# Sequence changes in a minibinder against a DUF2384 protein

The starting design is a 66-residue, three-helix minibinder against a DUF2384 domain-containing protein from a Saprospiraceae bacterium. Its second helix and the preceding loop lie across a largely hydrophobic target surface, while its third helix meets charged residues alongside. All structures and binding effects here are model predictions, and experiments might show otherwise.

Target: MQNPINYSIKSEPLLWVIHDPSAVYEGDIISSIRKGITRRQFMAFVKEVKQSVSALAEVIPASYSSLTKKDRYDKATSERMVELAEVFAQGSEVFGDVTKFNSWLESTSQPLGGVTPFSLLDTSIGISLVKDELGNIDHGIIA

Starting binder: DFKELEKLAEEVMKEAKENPSKGKIQIFFLLIFLEPVIEEAEKEGDEEGAEKYKKLLEKAFKFVES

Binder Ile25, Phe28, Phe29 and Ile32 form the nonpolar centre of the interface, flanked by salt bridges. Each step changes the running best, initially the starting binder.

## Step 1: K22M and E65Q

Binder Lys22 and Glu65 form salt bridges with target Glu93 and Arg40, respectively. After K22M and E65Q, the binder is predicted to bind far more loosely. Met22 rests against target Ser92 and Glu93, but both bridges are gone, which probably explains the loss.

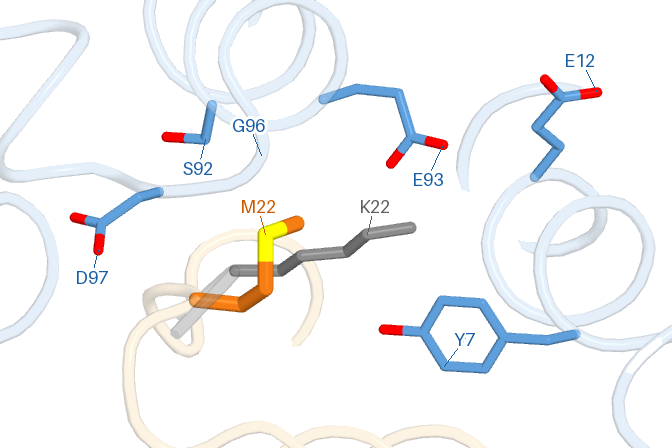
K22M near target Ser92, Glu93 and Gly96, with the old side chain gray, the new one orange and target residues blue. In every panel, a dashed line is a polar contact in that particular model; some don't hold up in repeat predictions, and the text doesn't count them.

## Step 2: S21A and E65K

Binder Ser21 hydrogen-bonds to the target backbone at Gly96 and Val98, and Glu65 pairs with target Arg40. Once S21A and E65K are in the sequence, computed affinity is much lower. Ala21 makes neither bond, and Lys65 loses the bridge and may repel the arginine. Either change could be responsible.

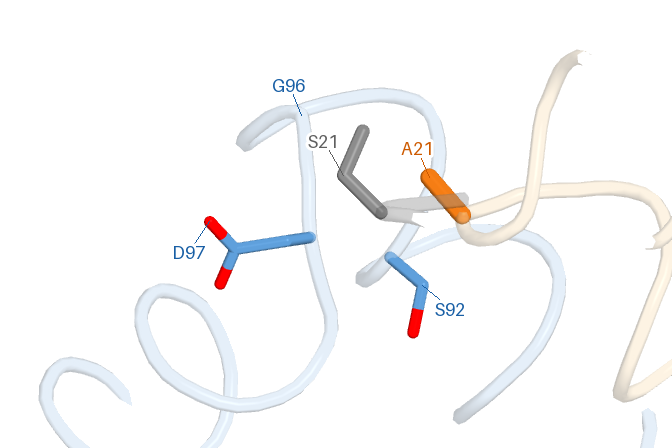
S21A near target Gly96 and Asp97, with the old binder laid onto the new pose.

## Step 3: K22H, E58Q and S66W

Binder Lys22 and Glu58 pair with target Glu93 and Arg40, while Ser66 grazes target Lys47. In this binder, K22H, E58Q and S66W sharply reduce predicted binding. The variant cannot be placed reliably, so the removal of two bridging charges is only a possible cause.

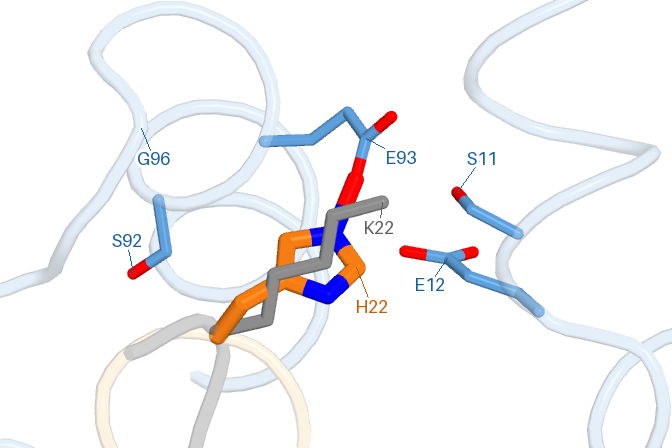
K22H with target Ser92, Glu93 and Gly96.

## Step 4: F33Y, E35Q and P36L

On helix 2, Phe33 lies against target Tyr25 and Asp28, Glu35 pairs with target Arg72, and Pro36 skims the surface. After F33Y, E35Q and P36L, the binder is expected to bind about as before. Tyr33 keeps the ring's contacts, Leu36 meets target Asp28 and Lys35, and binder Glu39 takes over the arginine, perhaps compensating. The changes are not kept.

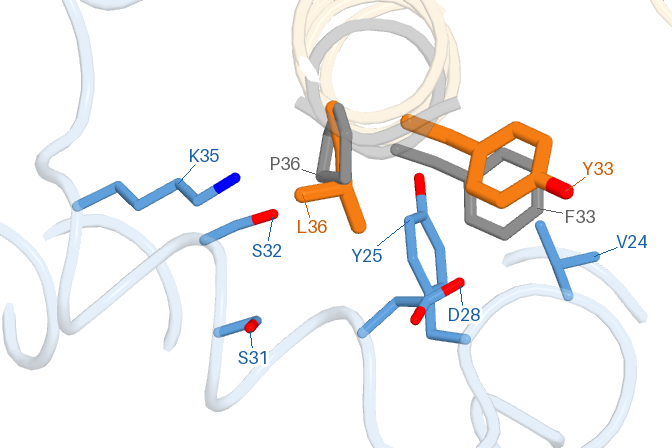
F33Y and P36L near target Tyr25, Asp28 and Lys35.

## Step 5: E11Y, F33E and E58I

Binder Glu11 has no steady partner, Phe33 touches target Tyr25 and Asp28, and Glu58 pairs with target Arg40. With E11Y, F33E and E58I in place, modelled affinity is far lower. Glu33 sits near the like-charged target Asp28, Ile58 forms no bridge, and the binder shifts. Repulsion and the lost bridge plausibly both contribute.

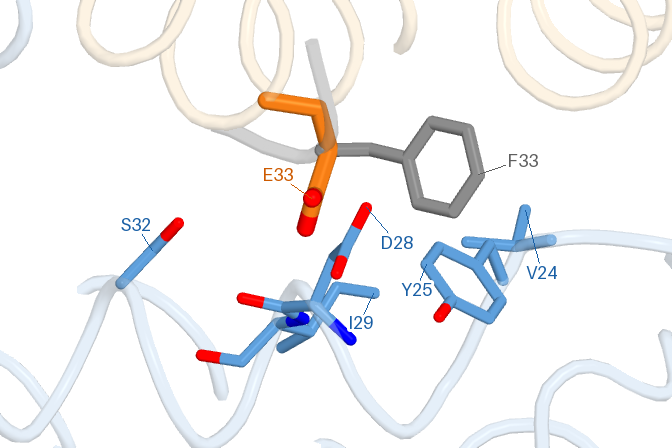
F33E near target Tyr25, Asp28 and Ile29.

## Step 6: E15K, F33K and P36E

Binder Glu15 makes no steady contact, while Phe33 and, more lightly, Pro36 touch the patch around target Asp28. Together, E15K, F33K and P36E leave predicted binding about the same. In a shifted pose, Lys33 still meets target Tyr25, suggesting that position 33 needs no ring. The starting design remains the running best.

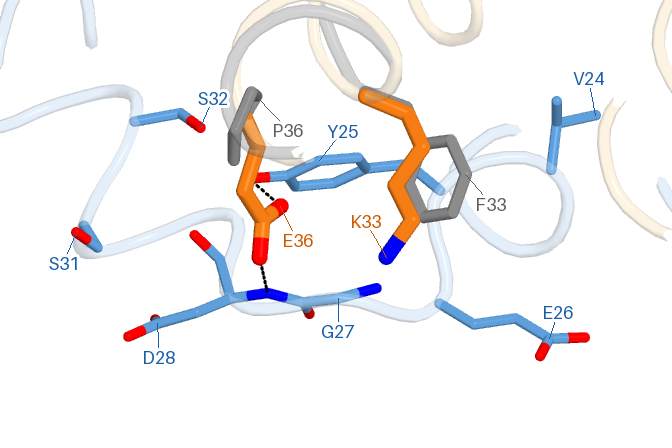
F33K and P36E near target Tyr25, Asp28 and Ser32.

## Step 7: L8E and P36N

Binder Leu8, on helix 1, has no steady partner, and Pro36 only brushes target Asp28, Ser31 and Ser32. After L8E and P36N, the binder is predicted to bind tighter. Asn36 hydrogen-bonds to target Ser32, as a proline side chain cannot. The pose shifts, trading a few contacts for new ones from Phe28 to target Ile37 and from Glu35 to target Gln41. Glu8 makes none, though its effect is not isolated. Both changes are carried forward.

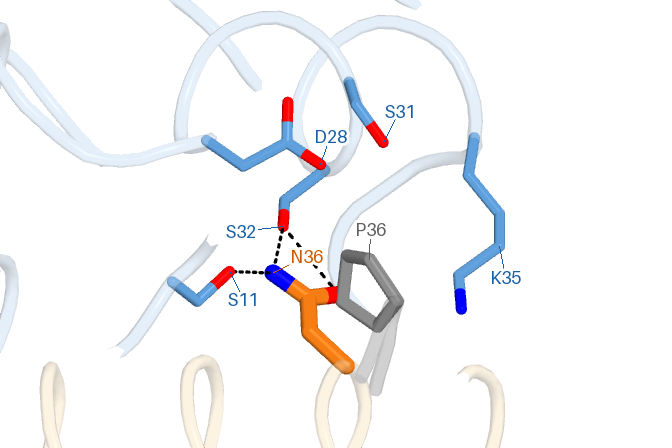
P36N near target Asp28, Ser32 and Lys35.

## Step 8: I32V and E65K

Binder Ile32 now rests on target Ile37, and Glu65 still pairs with target Arg40. Once I32V and E65K are introduced, computed affinity is much lower. No dependable pose emerges, but a smaller central side chain and a reversed charge could each do harm.

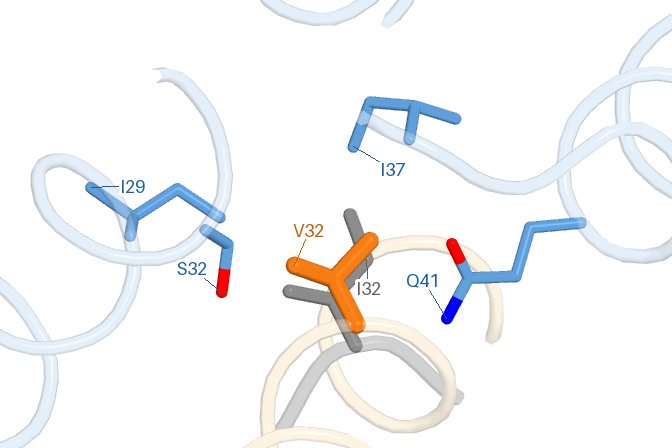
I32V with target Ile29, Ile37 and Gln41.

## Step 9: I32V and F33W

Binder Ile32 touches target Ile37, and Phe33 now lies against target Ile9, Ser11, Glu12 and Leu15. Here I32V and F33W greatly reduce predicted binding. The pose moves, with Val32 retaining its partner and Trp33 reaching target Tyr25. The contacts do not clearly explain so large a drop.

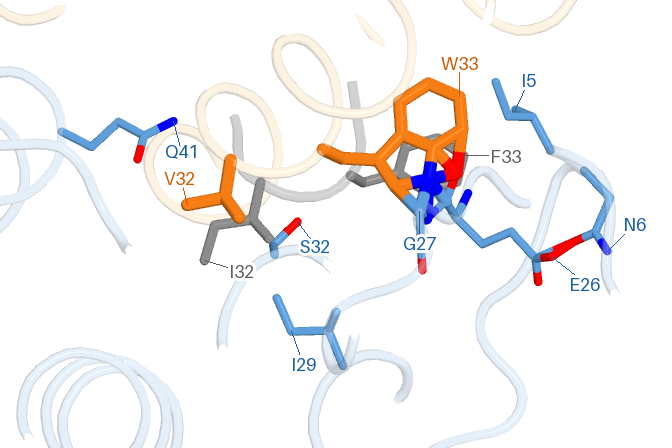
F33W and I32V near target Ile29, Ser32 and Gln41.

## Step 10: S21N and V64Y

Binder Ser21 meets target Asp97 and Val98, while Val64 sits against target Ala44 and Glu48, its backbone bonded to target Lys47. After S21N and V64Y, the binder is expected to bind far more loosely. Asn21 lacks the backbone bond to target Val98, and Tyr64 reaches target Phe45 but loses the lysine bond. The bulky ring may force the accompanying shift in pose.

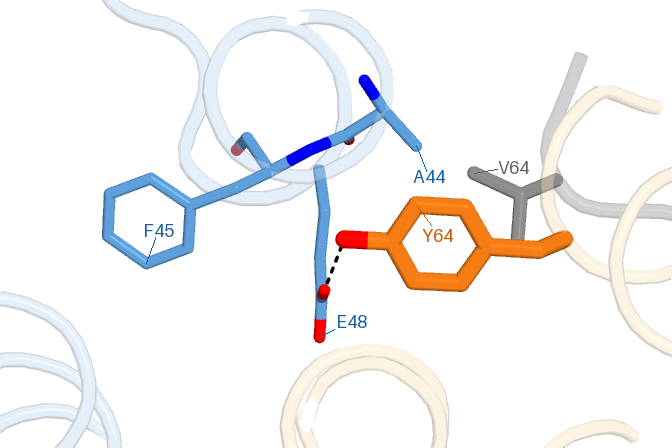
V64Y near target Ala44, Phe45 and Glu48.

## Step 11: K24L, F33L and E35Y

Binder Lys24 touches target Glu48, Phe33 meets the target's N-terminal segment, and Glu35 engages target Lys35, Gln41 and Arg72. With K24L, F33L and E35Y in the sequence, modelled affinity is lower. Leu24 keeps its partner, Leu33 has none, and Tyr35 hydrogen-bonds to target Thr38, probably a poor exchange for two salt bridges.

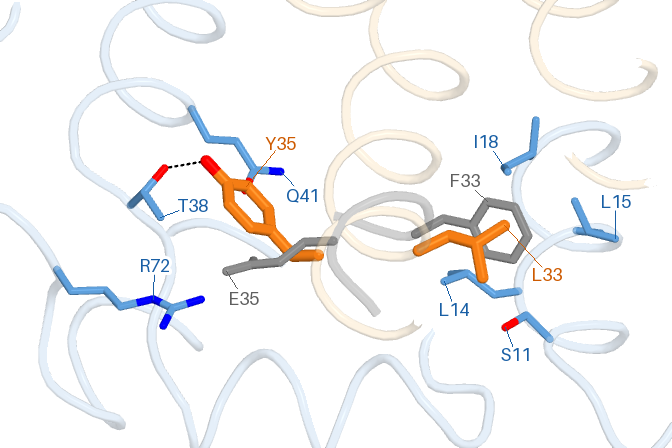
F33L and E35Y near target Leu15, Thr38 and Arg72.

## Step 12: D1S, I25Y and L30P

Binder Ile25 nestles against target Val49, Phe88 and Ala89, whereas Asp1 and Leu30 hardly reach the target. In this binder, D1S, I25Y and L30P strongly reduce predicted binding. Tyr25 leaves the hydrophobic patch for target Ser92, and Pro30 meets target Val17. The ring may be too large, and proline may distort helix 2.

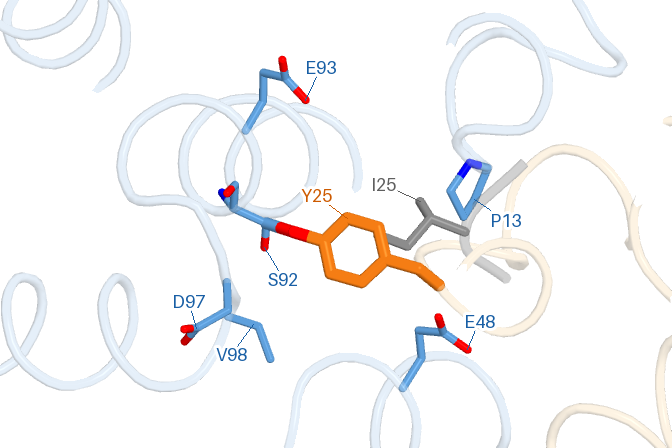
I25Y near target Glu48 and Ser92, with the old binder laid onto the new pose.

## Step 13: F29H, D46A and E65R

Binder Phe29 contacts target Val17 and Ala85, Asp46 grazes target Ile5 and Tyr7, and Glu65 pairs with target Arg40. After F29H, D46A and E65R, computed binding is far looser. The pose is uncertain, but a more polar central ring and an arginine facing another arginine are plausible causes.

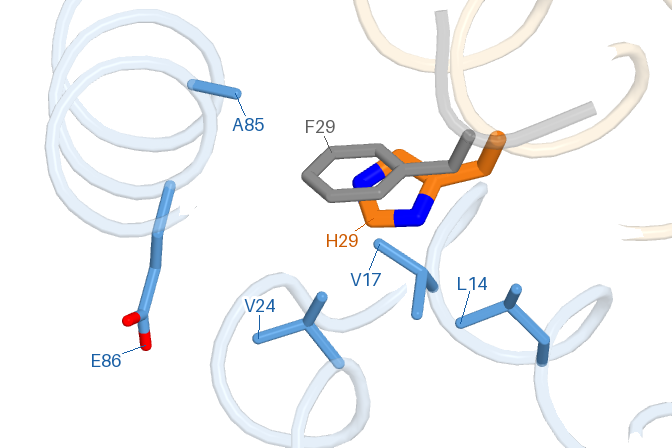
F29H near target Val17 and Ala85, with the variant laid onto the earlier pose.

## Step 14: K22F, L30Y and E44Y

Binder Lys22 pairs with target Glu93, Leu30 brushes target Leu15, and Glu44 touches target Tyr7. Once K22F, L30Y and E44Y are present, predicted affinity is much lower. All three rings find contacts, but Phe22 cannot form a bridge, and in the shifted pose Glu35 loses its bonds to target Lys35 and Gln41. Aromatic packing apparently fails to replace these polar links.

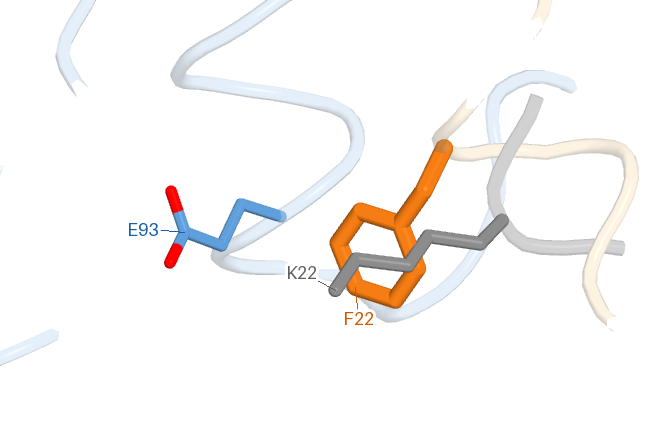
K22F beside target Glu93, with the old binder laid onto the new pose.

## Step 15: S21N, K24V and Q26K

Binder Ser21 meets target Asp97 and Val98, Lys24 touches target Glu48, and Gln26 touches target Ile18. Together, S21N, K24V and Q26K boost predicted binding. Asn21 keeps the serine's contacts, Val24 settles against target Ser92 and Val98, and the backbones of Lys26 and Ile27 hydrogen-bond to target Glu48.

The first turn of a helix has free amide groups that suit a carboxylate, and this reseating may outweigh the loss of binder Lys22's salt bridge. All three changes join the running best.

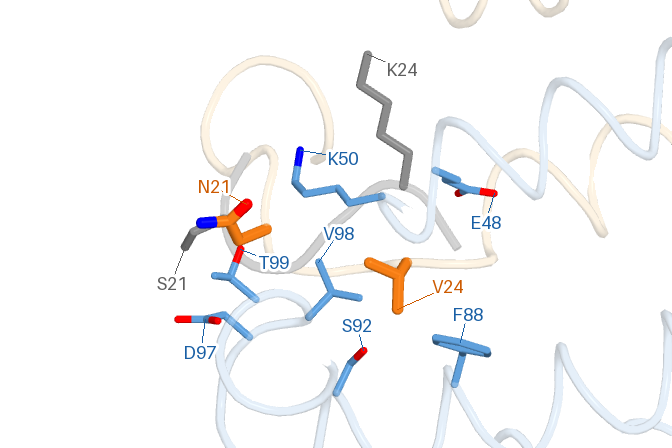
S21N and K24V near target Glu48, Ser92, Asp97 and Val98.

## Step 16: F2W, K26Y and F61Y

Binder Phe2 has no steady partner, Lys26 meets target Ile18 and Glu48, and Phe61 lies on target Arg40 and Gln41. After F2W, K26Y and F61Y, the binder is predicted to bind far more loosely. Trp2 finds no partner, Tyr26 loses the backbone bond to target Glu48, and Tyr61 retains only the arginine. A disturbed start to helix 2 may be responsible.

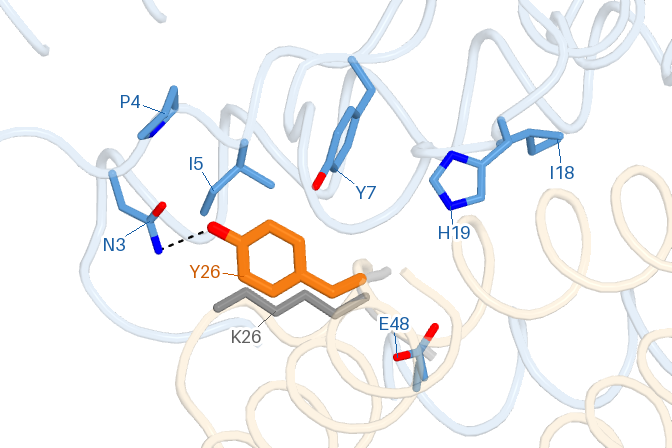
K26Y near target Ile18 and Glu48.

## Step 17: F29Y and L31F

Binder Phe29 sits among target Val17, Val24, Ile29 and Ala85, while Leu31 skims target Gln41 and Ala44. With F29Y and L31F in place, computed affinity is far lower. Tyr29 hydrogen-bonds to the backbone of target Glu86 but keeps only the alanine of its nonpolar partners, and Phe31 presses closer than the leucine did. Lost hydrophobic packing or crowding could explain the result.

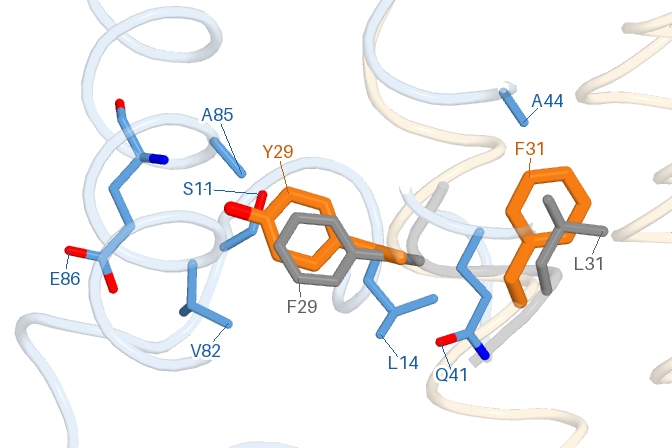
F29Y and L31F near target Gln41, Ala44, Ala85 and Glu86.

## Step 18: A41S and F61Y

Binder Ala41 touches target Tyr7, and Phe61 lies on target Arg40 and Gln41. In this binder, A41S and F61Y do not appreciably alter predicted binding. Ser41 loses its contact, while Tyr61 keeps both, suggesting that F61Y alone does not explain step 16. Neither change is kept.

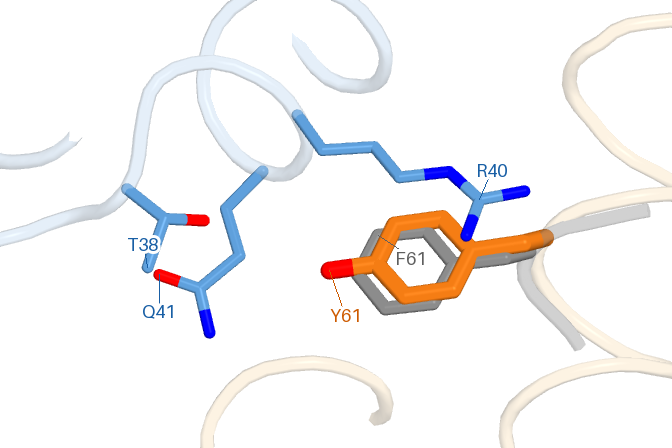
F61Y near target Thr38, Arg40 and Gln41.

## Step 19: I25T and F33K

Binder Ile25 contacts target Phe45, Val49, Ala85, Phe88 and Ala89, and Phe33 lies on the target's N-terminal segment. After I25T and F33K, the binder is expected to bind tighter. In a shifted pose, Thr25 keeps target Phe45 and Ala85 and a backbone bond to target Glu48, while Lys33 has no steady partner. Threonine may cap helix 2, but the contacts do not explain the gain. Both changes are kept.

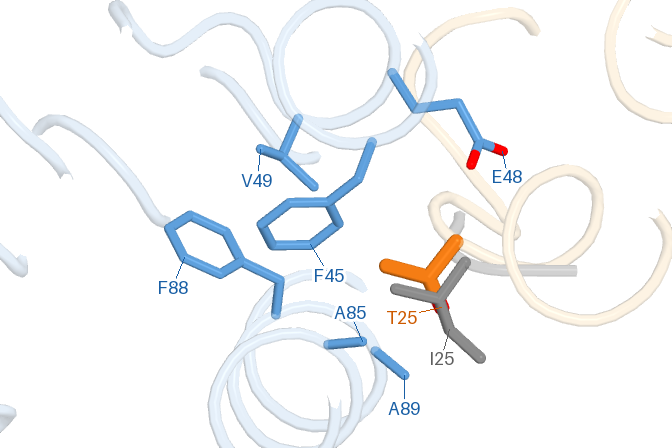
I25T near target Phe45, Glu48 and Ala85.

## The design with L8E, S21N, K24V, I25T, Q26K, F33K and P36N

Step 19 gives the best design overall, predicted to bind far better than the start through a confidently modelled interface.

Final binder: DFKELEKEAEEVMKEAKENPNKGVTKIFFLLIKLENVIEEAEKEGDEEGAEKYKKLLEKAFKFVES

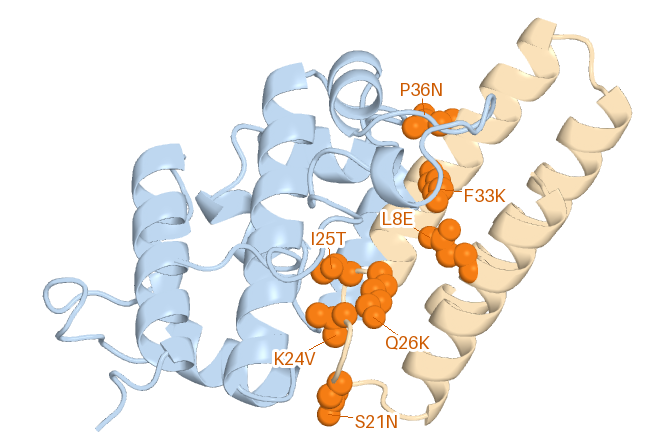
The final complex, with the target pale blue, the binder pale orange and side chains that differ from the start as orange spheres.

The predictions favor a hydrophobic centre of binder Phe28, Phe29 and Ile32 over target Ile29, Ile37, Phe45 and Ala85, supported by an aromatic ring at binder position 61 and a compact Val64. Small side chains suit binder positions 24 and 25, where the backbone of residues 25 to 28 bonds to target Glu48 and that of Asn21 bonds to target Val98.

At the rim, they favor acidic binder residues: Glu35 and Glu39 facing target Lys35 and Arg72, and Glu58 and Glu65 facing target Arg40. Binder Asn36 supplies a hydrogen bond to target Ser32, and position 33 needs no aromatic ring.

The predictions disfavor removing the binder's acids at 58 or 65, shortening Ile32, making Phe29 more polar, or placing tyrosine at 25, 26 or 64. Because each of these changes comes with others, the individual cautions remain inferences.